Engineer: A glutamate sits beside a largely hydrophobic patch on the helices of our target, a PE family protein from Pseudonocardia.

The target sequence is: MPGQFPPATLRIELSSIPTVRAAFDDALAELRPHLVRLRQDGYIPEPWLGDPISAEVAGTYNRKVMDAPDGPYAAMVALEAELLRIRDALQAMEDDYRRTEGENAALWGRA

The starting minibinder, 82 residues long, is: SPEAVEMLEEMLSFPQHNKDPREITKYFTASLEKVPPEESLARRMIKALILAAKIAIGMPDPEPIYDMIKKLIRAAIPLFSA

Backbone model:
């Protein structure tokens, strides 16, 4: 099929995979504390003073920031999901390379 | 592929000269449209970069997101260099 391209066939690219995977692990580690903070502190609580203007401002903010599917919380969740998918794909490519290298070494007696 | 490397290098340099995250988002989106559909890993990486740029729009200080973008692009360039 034109357009099907397994990414793991080139030696130089394969030797770079652990470094790229580590960069994505680092990005996940940087992102996750912000997600935790938003889950804990991203909602503005209802004002206990009973002020209806403050309650409307808090509700509008919470809808736009935390609940909106195109808001910043949803964007961070989506980014985490994409980083995980990329990291897992890179891990799978590295695992395939190591398995193939072990099979070639065993086949040719180079192990 | 040399075309992917050139695109990634341009994507790396654009935020160094334009710190407006709306403009960065537009530039990365245009870059994604140039990537052939068969390059699924490259397209997924650029989609992640677009999401990061969009997050920067909402931040008072977007420099940590810009640092993440820079690190990811720099790491990705050698993967596509063959």
């Amino acid at each position: 099929m034109p357009g099907q391209f397994p990414p793991a066939t080139l030696r130089i690219e394969l030797s770079s995979i652990p470094t790229v995977r580590a960069a994505f692990d680092d990005a996940l580690a940087e992102l996750r504390p912000h997600l935790v903070r938003l889950r804990q502190d991203g909602y503005i609580p209802e004002p206990w003073l009973g002020d209806p203007i403050s309650a409307e401002v808090a509700g509008t903010y919470n809808r736009k920031v935390m609940d909106a599917p195109d808001g910043p919380y949803a964007a961070m969740v989506a980014l985490e999901a994409e980083l995980l998918r990329i990291r897992d794909a890179l891990q799978a490519m590295e695992d395939d390379y190591r398995r193939t290298e072990g099979e070639n070494a065993a086949l040719w007696g180079r192990a | 592929s040399p075309e992917a490397v050139e695109m990634l290098e341009e994507m790396l340099s654009f935020p160094q000269h334009n710190k407006d995250p709306r403009e960065i988002t537009k530039y990365f989106t245009a870059s994604l449209e140039k990537v052939p559909p068969e390059e699924s890993l490259a397209r997924r990486m650029i989609k992640a970069l677009i999401l990061a740029a969009k997050i920067a729009i909402g931040m008072p200080d977007p420099e940590p997101i810009y640092d993440m973008i820079k690190k990811l692009i720099r790491a990705a360039i050698p993967l596509f260099s063959a």

How do they meet?

Analyst: Everything said here about structures and binding comes from computed predictions, not measurements. That glutamate, target Glu82, forms a salt bridge with binder Arg44. The binder's third helix lies against target Leu79 and Ile86, and its fourth against target Phe24 and Ala27.

Engineer: What do the binder mutations A48R and K71Y do together?

Analyst: Ala48 grazes target Leu79, Glu82, Leu83 and Ile86, while Lys71 pairs with target Glu30. The mutant is predicted to bind worse than the start. It has no reliable pose, but crowding or the lost salt bridge could be responsible.

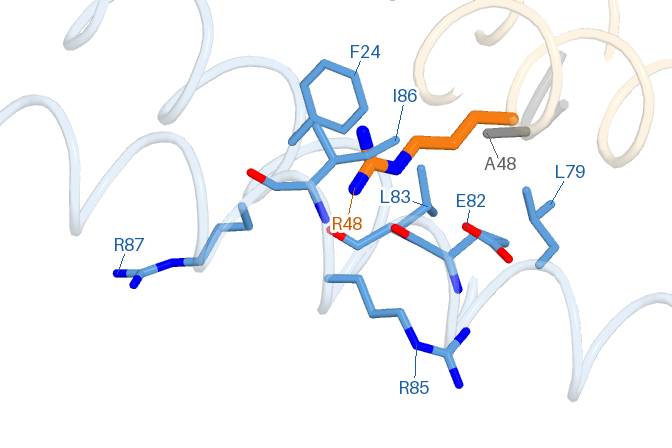
A48R overlaid on the earlier pose near target Leu79, Glu82 and Ile86, with the old side chain gray, the new orange and target residues blue. In every panel, a dashed line is a polar contact in that particular model; the text goes by what most predictions agree on, which may be fewer bonds.

Engineer: And R44I?

Analyst: Besides its salt bridge, Arg44 touches target Ile86 and lies near the like-charged target Arg85. The mutation is predicted to be damaging. The pose is uncertain, though isoleucine cannot offer the glutamate a polar partner, which may matter.

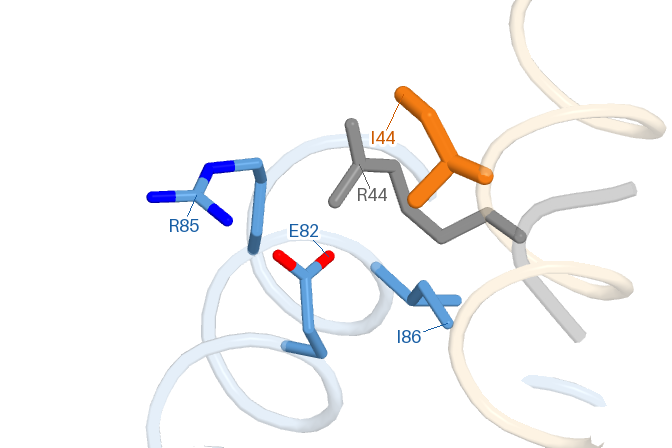
R44I beside target Glu82, Arg85 and Ile86.

Engineer: What about L79Y, in the fourth helix?

Analyst: Binder Leu79 only brushes target Glu13, Ser16, Ile17, Val20 and Leu90. This mutant is predicted to bind better and becomes the current lead. Tyr79 rests against target Val20, and binder Leu41 gains target Leu90. The larger ring probably fills some open space.

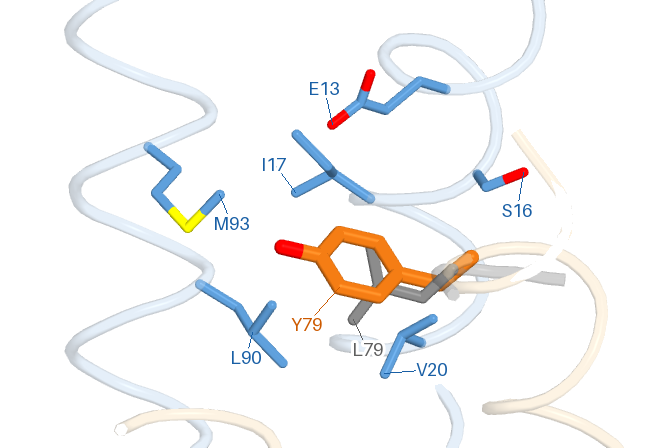
L79Y near target Ile17, Val20 and Leu90.

Engineer: Suppose that lead takes R44E and L72K.

Analyst: Arg44 pairs with target Glu82, and Leu72 covers target Ala23, Phe24 and Ala27. Predicted binding is far worse, with no dependable pose. Like charges may repel, and lysine probably suits the nonpolar patch poorly.

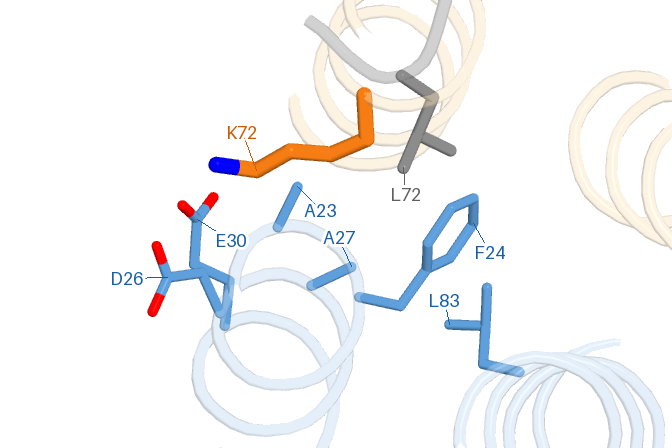
L72K facing target Ala23, Phe24 and Ala27.

Engineer: How do A52G and M68L fare?

Analyst: Ala52 skims target Leu79, and Met68 leans on target Ala27. The pair is predicted to be damaging. The geometry is unresolved, but glycine could loosen the third helix, and leucine lacks methionine's reach.

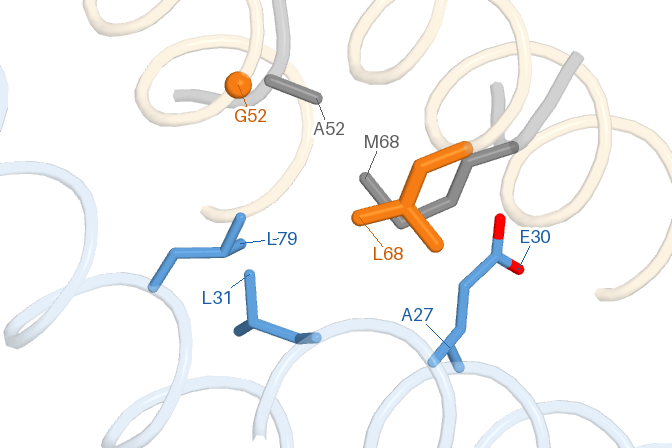
M68L and A52G with target Ala27, Glu30 and Leu79.

Engineer: What does A48H do alone?

Analyst: Ala48 lies just within reach of target Leu79, Glu82, Leu83 and Ile86. Histidine is predicted to be very damaging. No clear pose emerges; as with arginine, there is probably too little room between the helices.

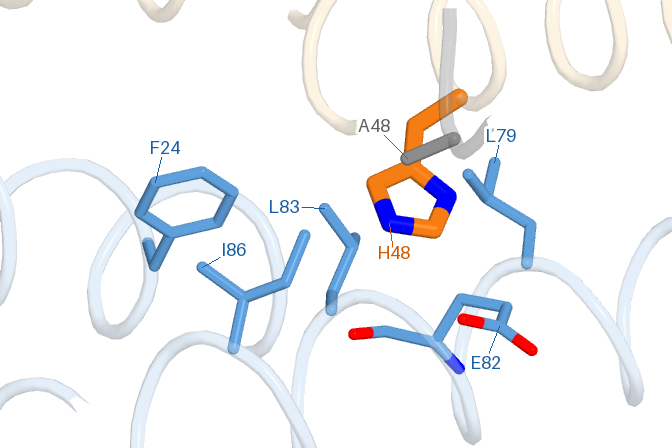
A48H among target Leu79, Glu82, Leu83 and Ile86.

Engineer: And L51S with Y79I?

Analyst: Leu51 contacts target Leu79 and Glu82, and Tyr79 meets target Val20. The mutant is predicted to bind far worse and cannot be placed reliably. Both side chains shrink, plausibly giving up hydrophobic contact on both helices.

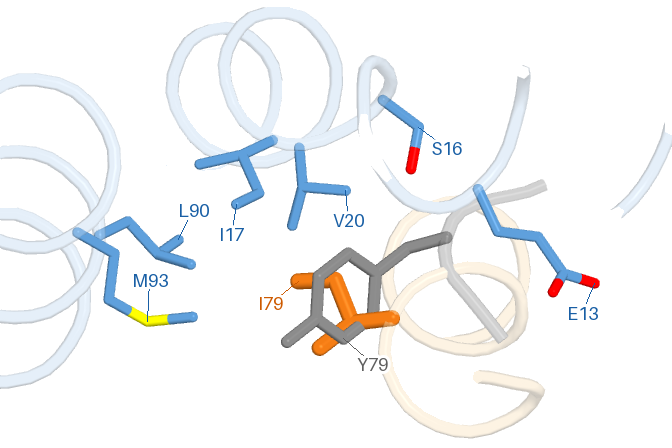
Y79I near target Val20 and Leu90.

Engineer: Take L41V, R44A and A52S, all in the third helix.

Analyst: Leu41 touches target Ile86 and Leu90, Arg44 holds target Glu82, and Ala52 grazes target Leu79. Together the mutations are predicted to be very damaging. Without a trustworthy pose, lost packing and the missing salt bridge are only candidate causes.

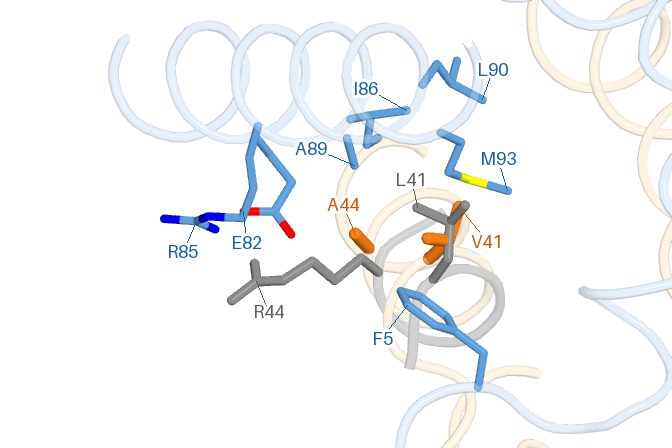
R44A and L41V with target Glu82, Ile86 and Leu90.

Engineer: What of L41E, Y79F and A82R?

Analyst: Leu41 lies on target Ile86 and Leu90, Tyr79 on target Val20, and the terminal Ala82 on target Ile12 and Glu13. This mutant is predicted to bind far worse. Its placement is unclear; a charge facing hydrophobic residues is one suspect among the three changes.

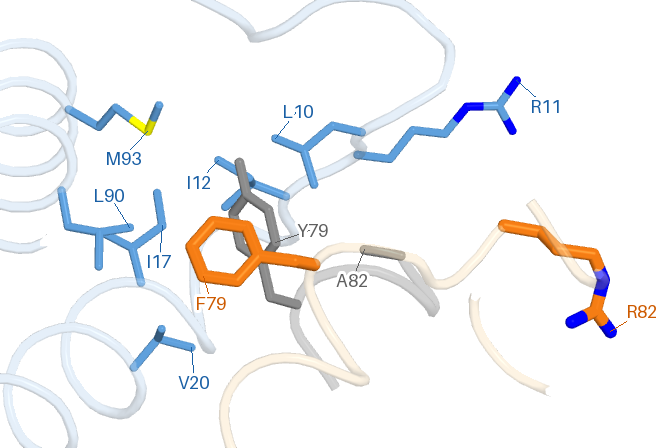
Y79F and A82R near target Ile12, Val20 and Leu90.

Engineer: How about L51F, I55R and A82I?

Analyst: Leu51 meets target Leu79 and Glu82, Ile55 covers target Ala75, Met76 and Leu79, and Ala82 touches target Ile12 and Glu13. The set is predicted to be very damaging, leaving no settled pose. Added bulk and charge may disrupt the packing around target Leu79.

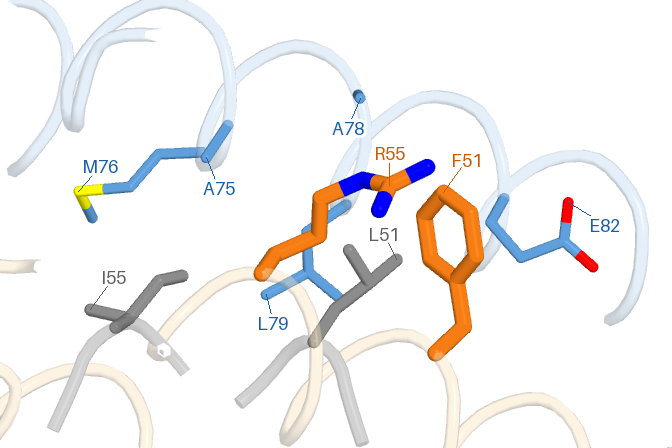
L51F and I55R facing target Ala75, Met76 and Leu79.

Engineer: And R44K with P64H?

Analyst: Arg44 pairs with target Glu82, while Pro64 brushes target Glu30. Binding is predicted to be far worse, and the pose is uncertain. Lysine keeps the charge, so either its different geometry or the proline's replacement may be to blame.

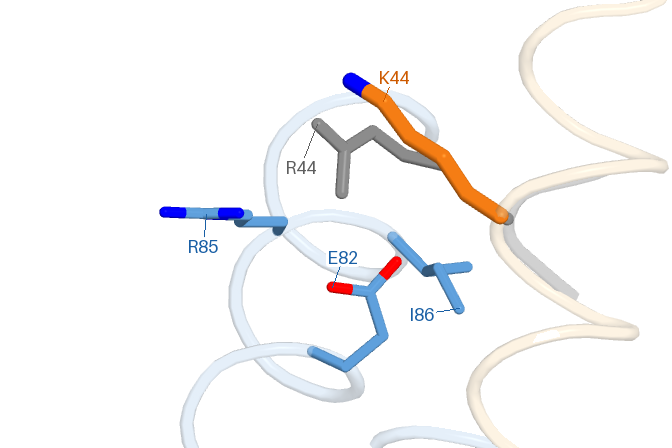
R44K overlaid on the earlier pose beside target Glu82, Arg85 and Ile86.

Engineer: What happens with I55V and P78L?

Analyst: Ile55 covers target Ala75, Met76 and Leu79, while Pro78 scarcely reaches target Ser16. The mutant is predicted to bind far better, so both mutations join L79Y in the current lead. Val55 keeps target Ala75 and Met76, and Leu78 spreads over target Ser16, Thr19 and Val20. Binder Ala52 now presses on target Leu79, and target Leu90 trades binder Leu41 for Tyr79. Replacing proline plausibly steadies the fourth helix and adds packing, although neither mutation is seen alone.

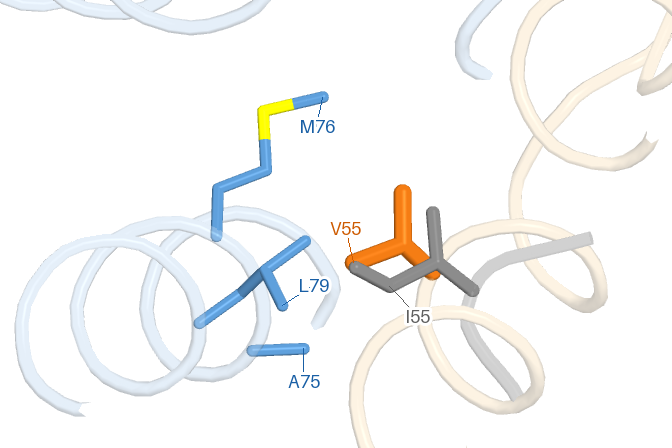
I55V beside target Ala75, Met76 and Leu79.

Engineer: From there, what do A52L and G58M do?

Analyst: Ala52 sits against target Leu79, and Gly58 has no lasting contact. The pair is predicted to be very damaging. Leu52 still meets target Leu79, and Met58 reaches target Gly71 and Pro72, so the contacts do not explain the loss.

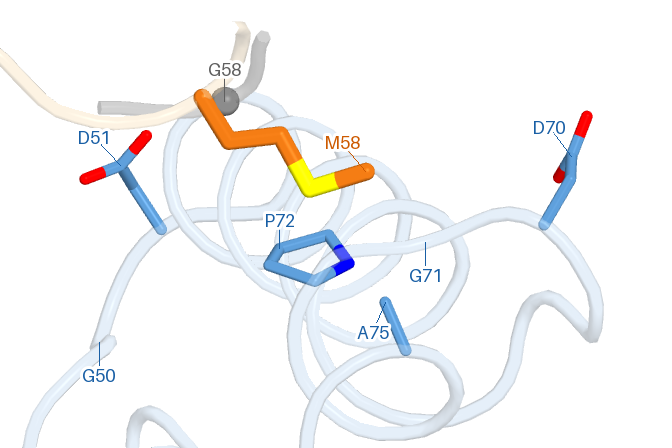
G58M near target Gly71 and Pro72.

Engineer: And A42F?

Analyst: Ala42, in the third helix, makes no consistent contact with the target. This mutant is predicted to bind far worse. Phe42 finds no steady partner either, while binder Leu72 gains target Leu83, which leaves the cause unclear.

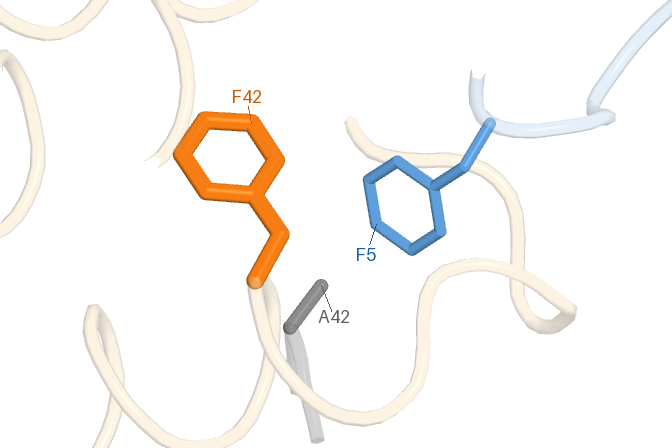
A42F with target Phe5.

Engineer: Consider A52L, L72R and A82Q.

Analyst: Ala52 touches target Leu79, Leu72 covers target Phe24 and Ala27, and Ala82 now skims target Ser16. The combination is predicted to be very damaging and gives no reliable pose. A charge at binder position 72 is again suspect, but so is the bulk of Leu52.

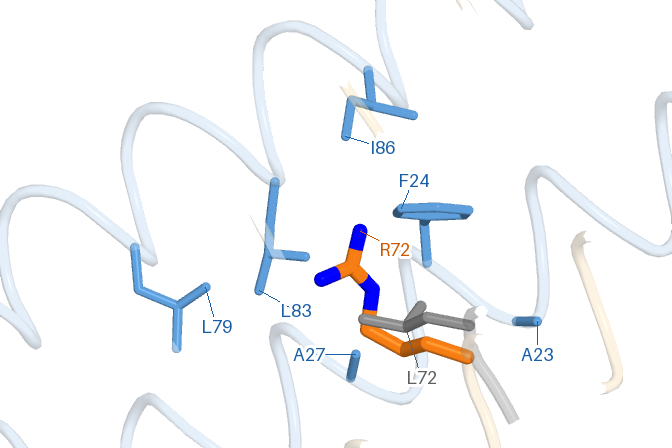
L72R facing target Phe24 and Ala27.

Engineer: What about R44Y, Y79R and A82L?

Analyst: Arg44 engages target Glu82, Arg85 and Ile86, Tyr79 nestles among target Val20, Leu90 and Met93, and Ala82 grazes target Ser16. The mutant is predicted to bind far worse. Its pose is unresolved, though arginine in that hydrophobic pocket could be costly, as could losing the salt bridge.

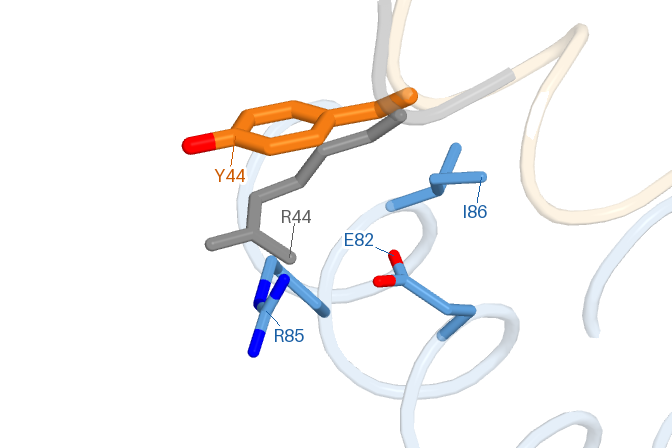
R44Y beside target Glu82, Arg85 and Ile86.

Engineer: And L41I, M59K and M68W?

Analyst: Leu41 contacts target Ile86 and Met93, the loop residue Met59 has no steady partner, and Met68 meets target Ala27 and Glu30. These are predicted to be very damaging together. Trp68 hydrogen-bonds to the backbone of target Ala27 and extends to target Leu79 and Leu83, Ile41 moves to target Ala89, and Lys59 brushes target Ile44. However, binder Ala52 loses target Leu79 and binder Leu72 loses target Ala27, so the big ring may displace existing packing.

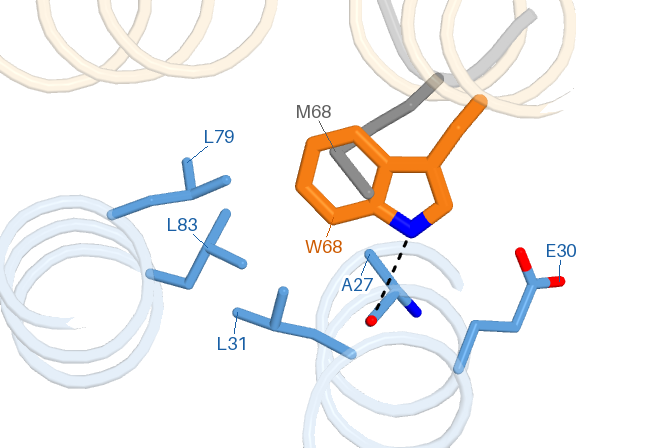
M68W among target Ala27, Glu30, Leu79 and Leu83.

Engineer: How do A42F, R44S and Y79L fare?

Analyst: Ala42 has no stable contact, Arg44 engages target Glu82, Arg85 and Ile86, and Tyr79 touches target Val20, Leu90 and Met93. The trio is predicted to be advantageous and enters the current lead. The pose shifts, and Phe42 lies against target Phe5 and Leu10. Ser44 hydrogen-bonds to target Glu82 and touches target Ile86. Binder Leu79 meets target Ile12, Val20 and Leu90, with a backbone hydrogen bond to target Glu13.

Binder Ser1 and Glu39 also bond to the backbone of the target's N-terminal loop, while binder Leu41, Leu51 and Leu78 lose target Ile86, Glu82 and Val20, respectively. Engaging the loop may outweigh those losses. Since A42F alone is predicted to be very damaging, its effect seems to depend on its companions.

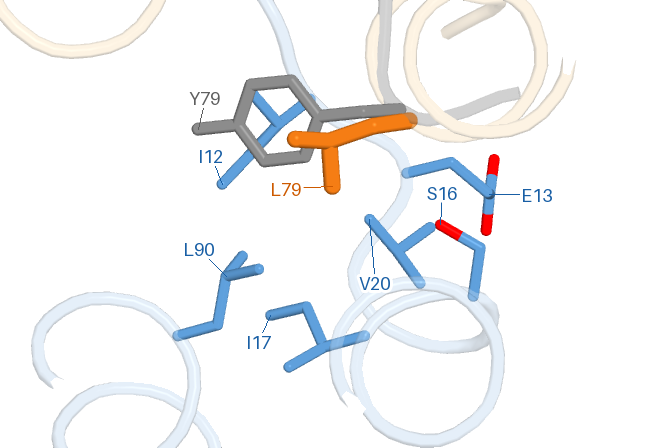
Y79L, with the old binder overlaid on the new pose, near target Ile12, Glu13, Val20 and Leu90.

Engineer: What does K54L do?

Analyst: Lys54 just reaches target Ala75. The mutation is predicted to be tolerated, with binding about the same, and is not carried forward. Leu54 makes the same faint contact and binder Val55 gains target Leu79; position 54 is probably too peripheral to matter much.

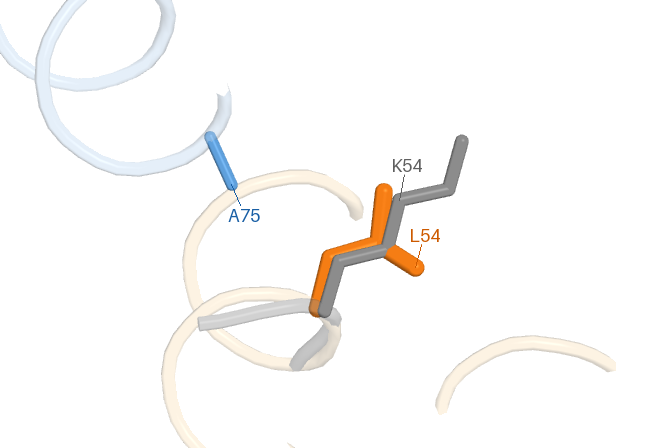
K54L beside target Ala75.

Engineer: Which design ranks highest overall?

Analyst: The one with A42F, R44S, I55V and P78L, and leucine back at position 79. It is predicted to bind far better than the start, with a confidently modelled interface.

Its sequence is: SPEAVEMLEEMLSFPQHNKDPREITKYFTASLEKVPPEESLFRSMIKALILAAKVAIGMPDPEPIYDMIKKLIRAAILLFSA

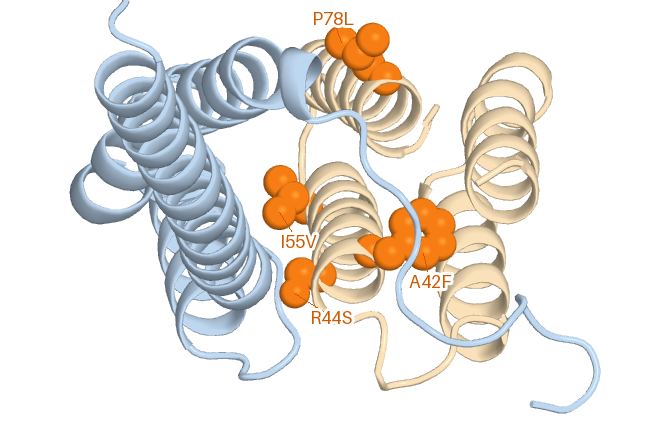
The final complex, with the target pale blue, the binder pale orange and side chains that differ from the start as orange spheres.

Engineer: So what does this target want from a binder?

Analyst: The predictions favor a hydrophobic face across two helices. Binder Met45, Met68 and Leu72 cover the patch of target Phe24, Ala27 and Ile86, while binder Leu51 and Val55 cover target Ala75, Met76, Ala78 and Leu79, with small alanines at binder positions 48 and 52. Binder Leu78 and Leu79 extend that face to target Thr19, Val20 and Leu90. Position 44 appears to suit a polar partner for target Glu82, arginine or serine depending on context. In the shifted pose, binder Phe42 and Phe80 pack against the target's N-terminal loop while binder Glu39 bonds to its backbone.

The predictions disfavor bulk at binder position 48 and Phe42 introduced alone. Less certainly, because those mutations come in groups, they also disfavor replacing Ala52 or putting charges at binder positions 41, 55, 72 and 79.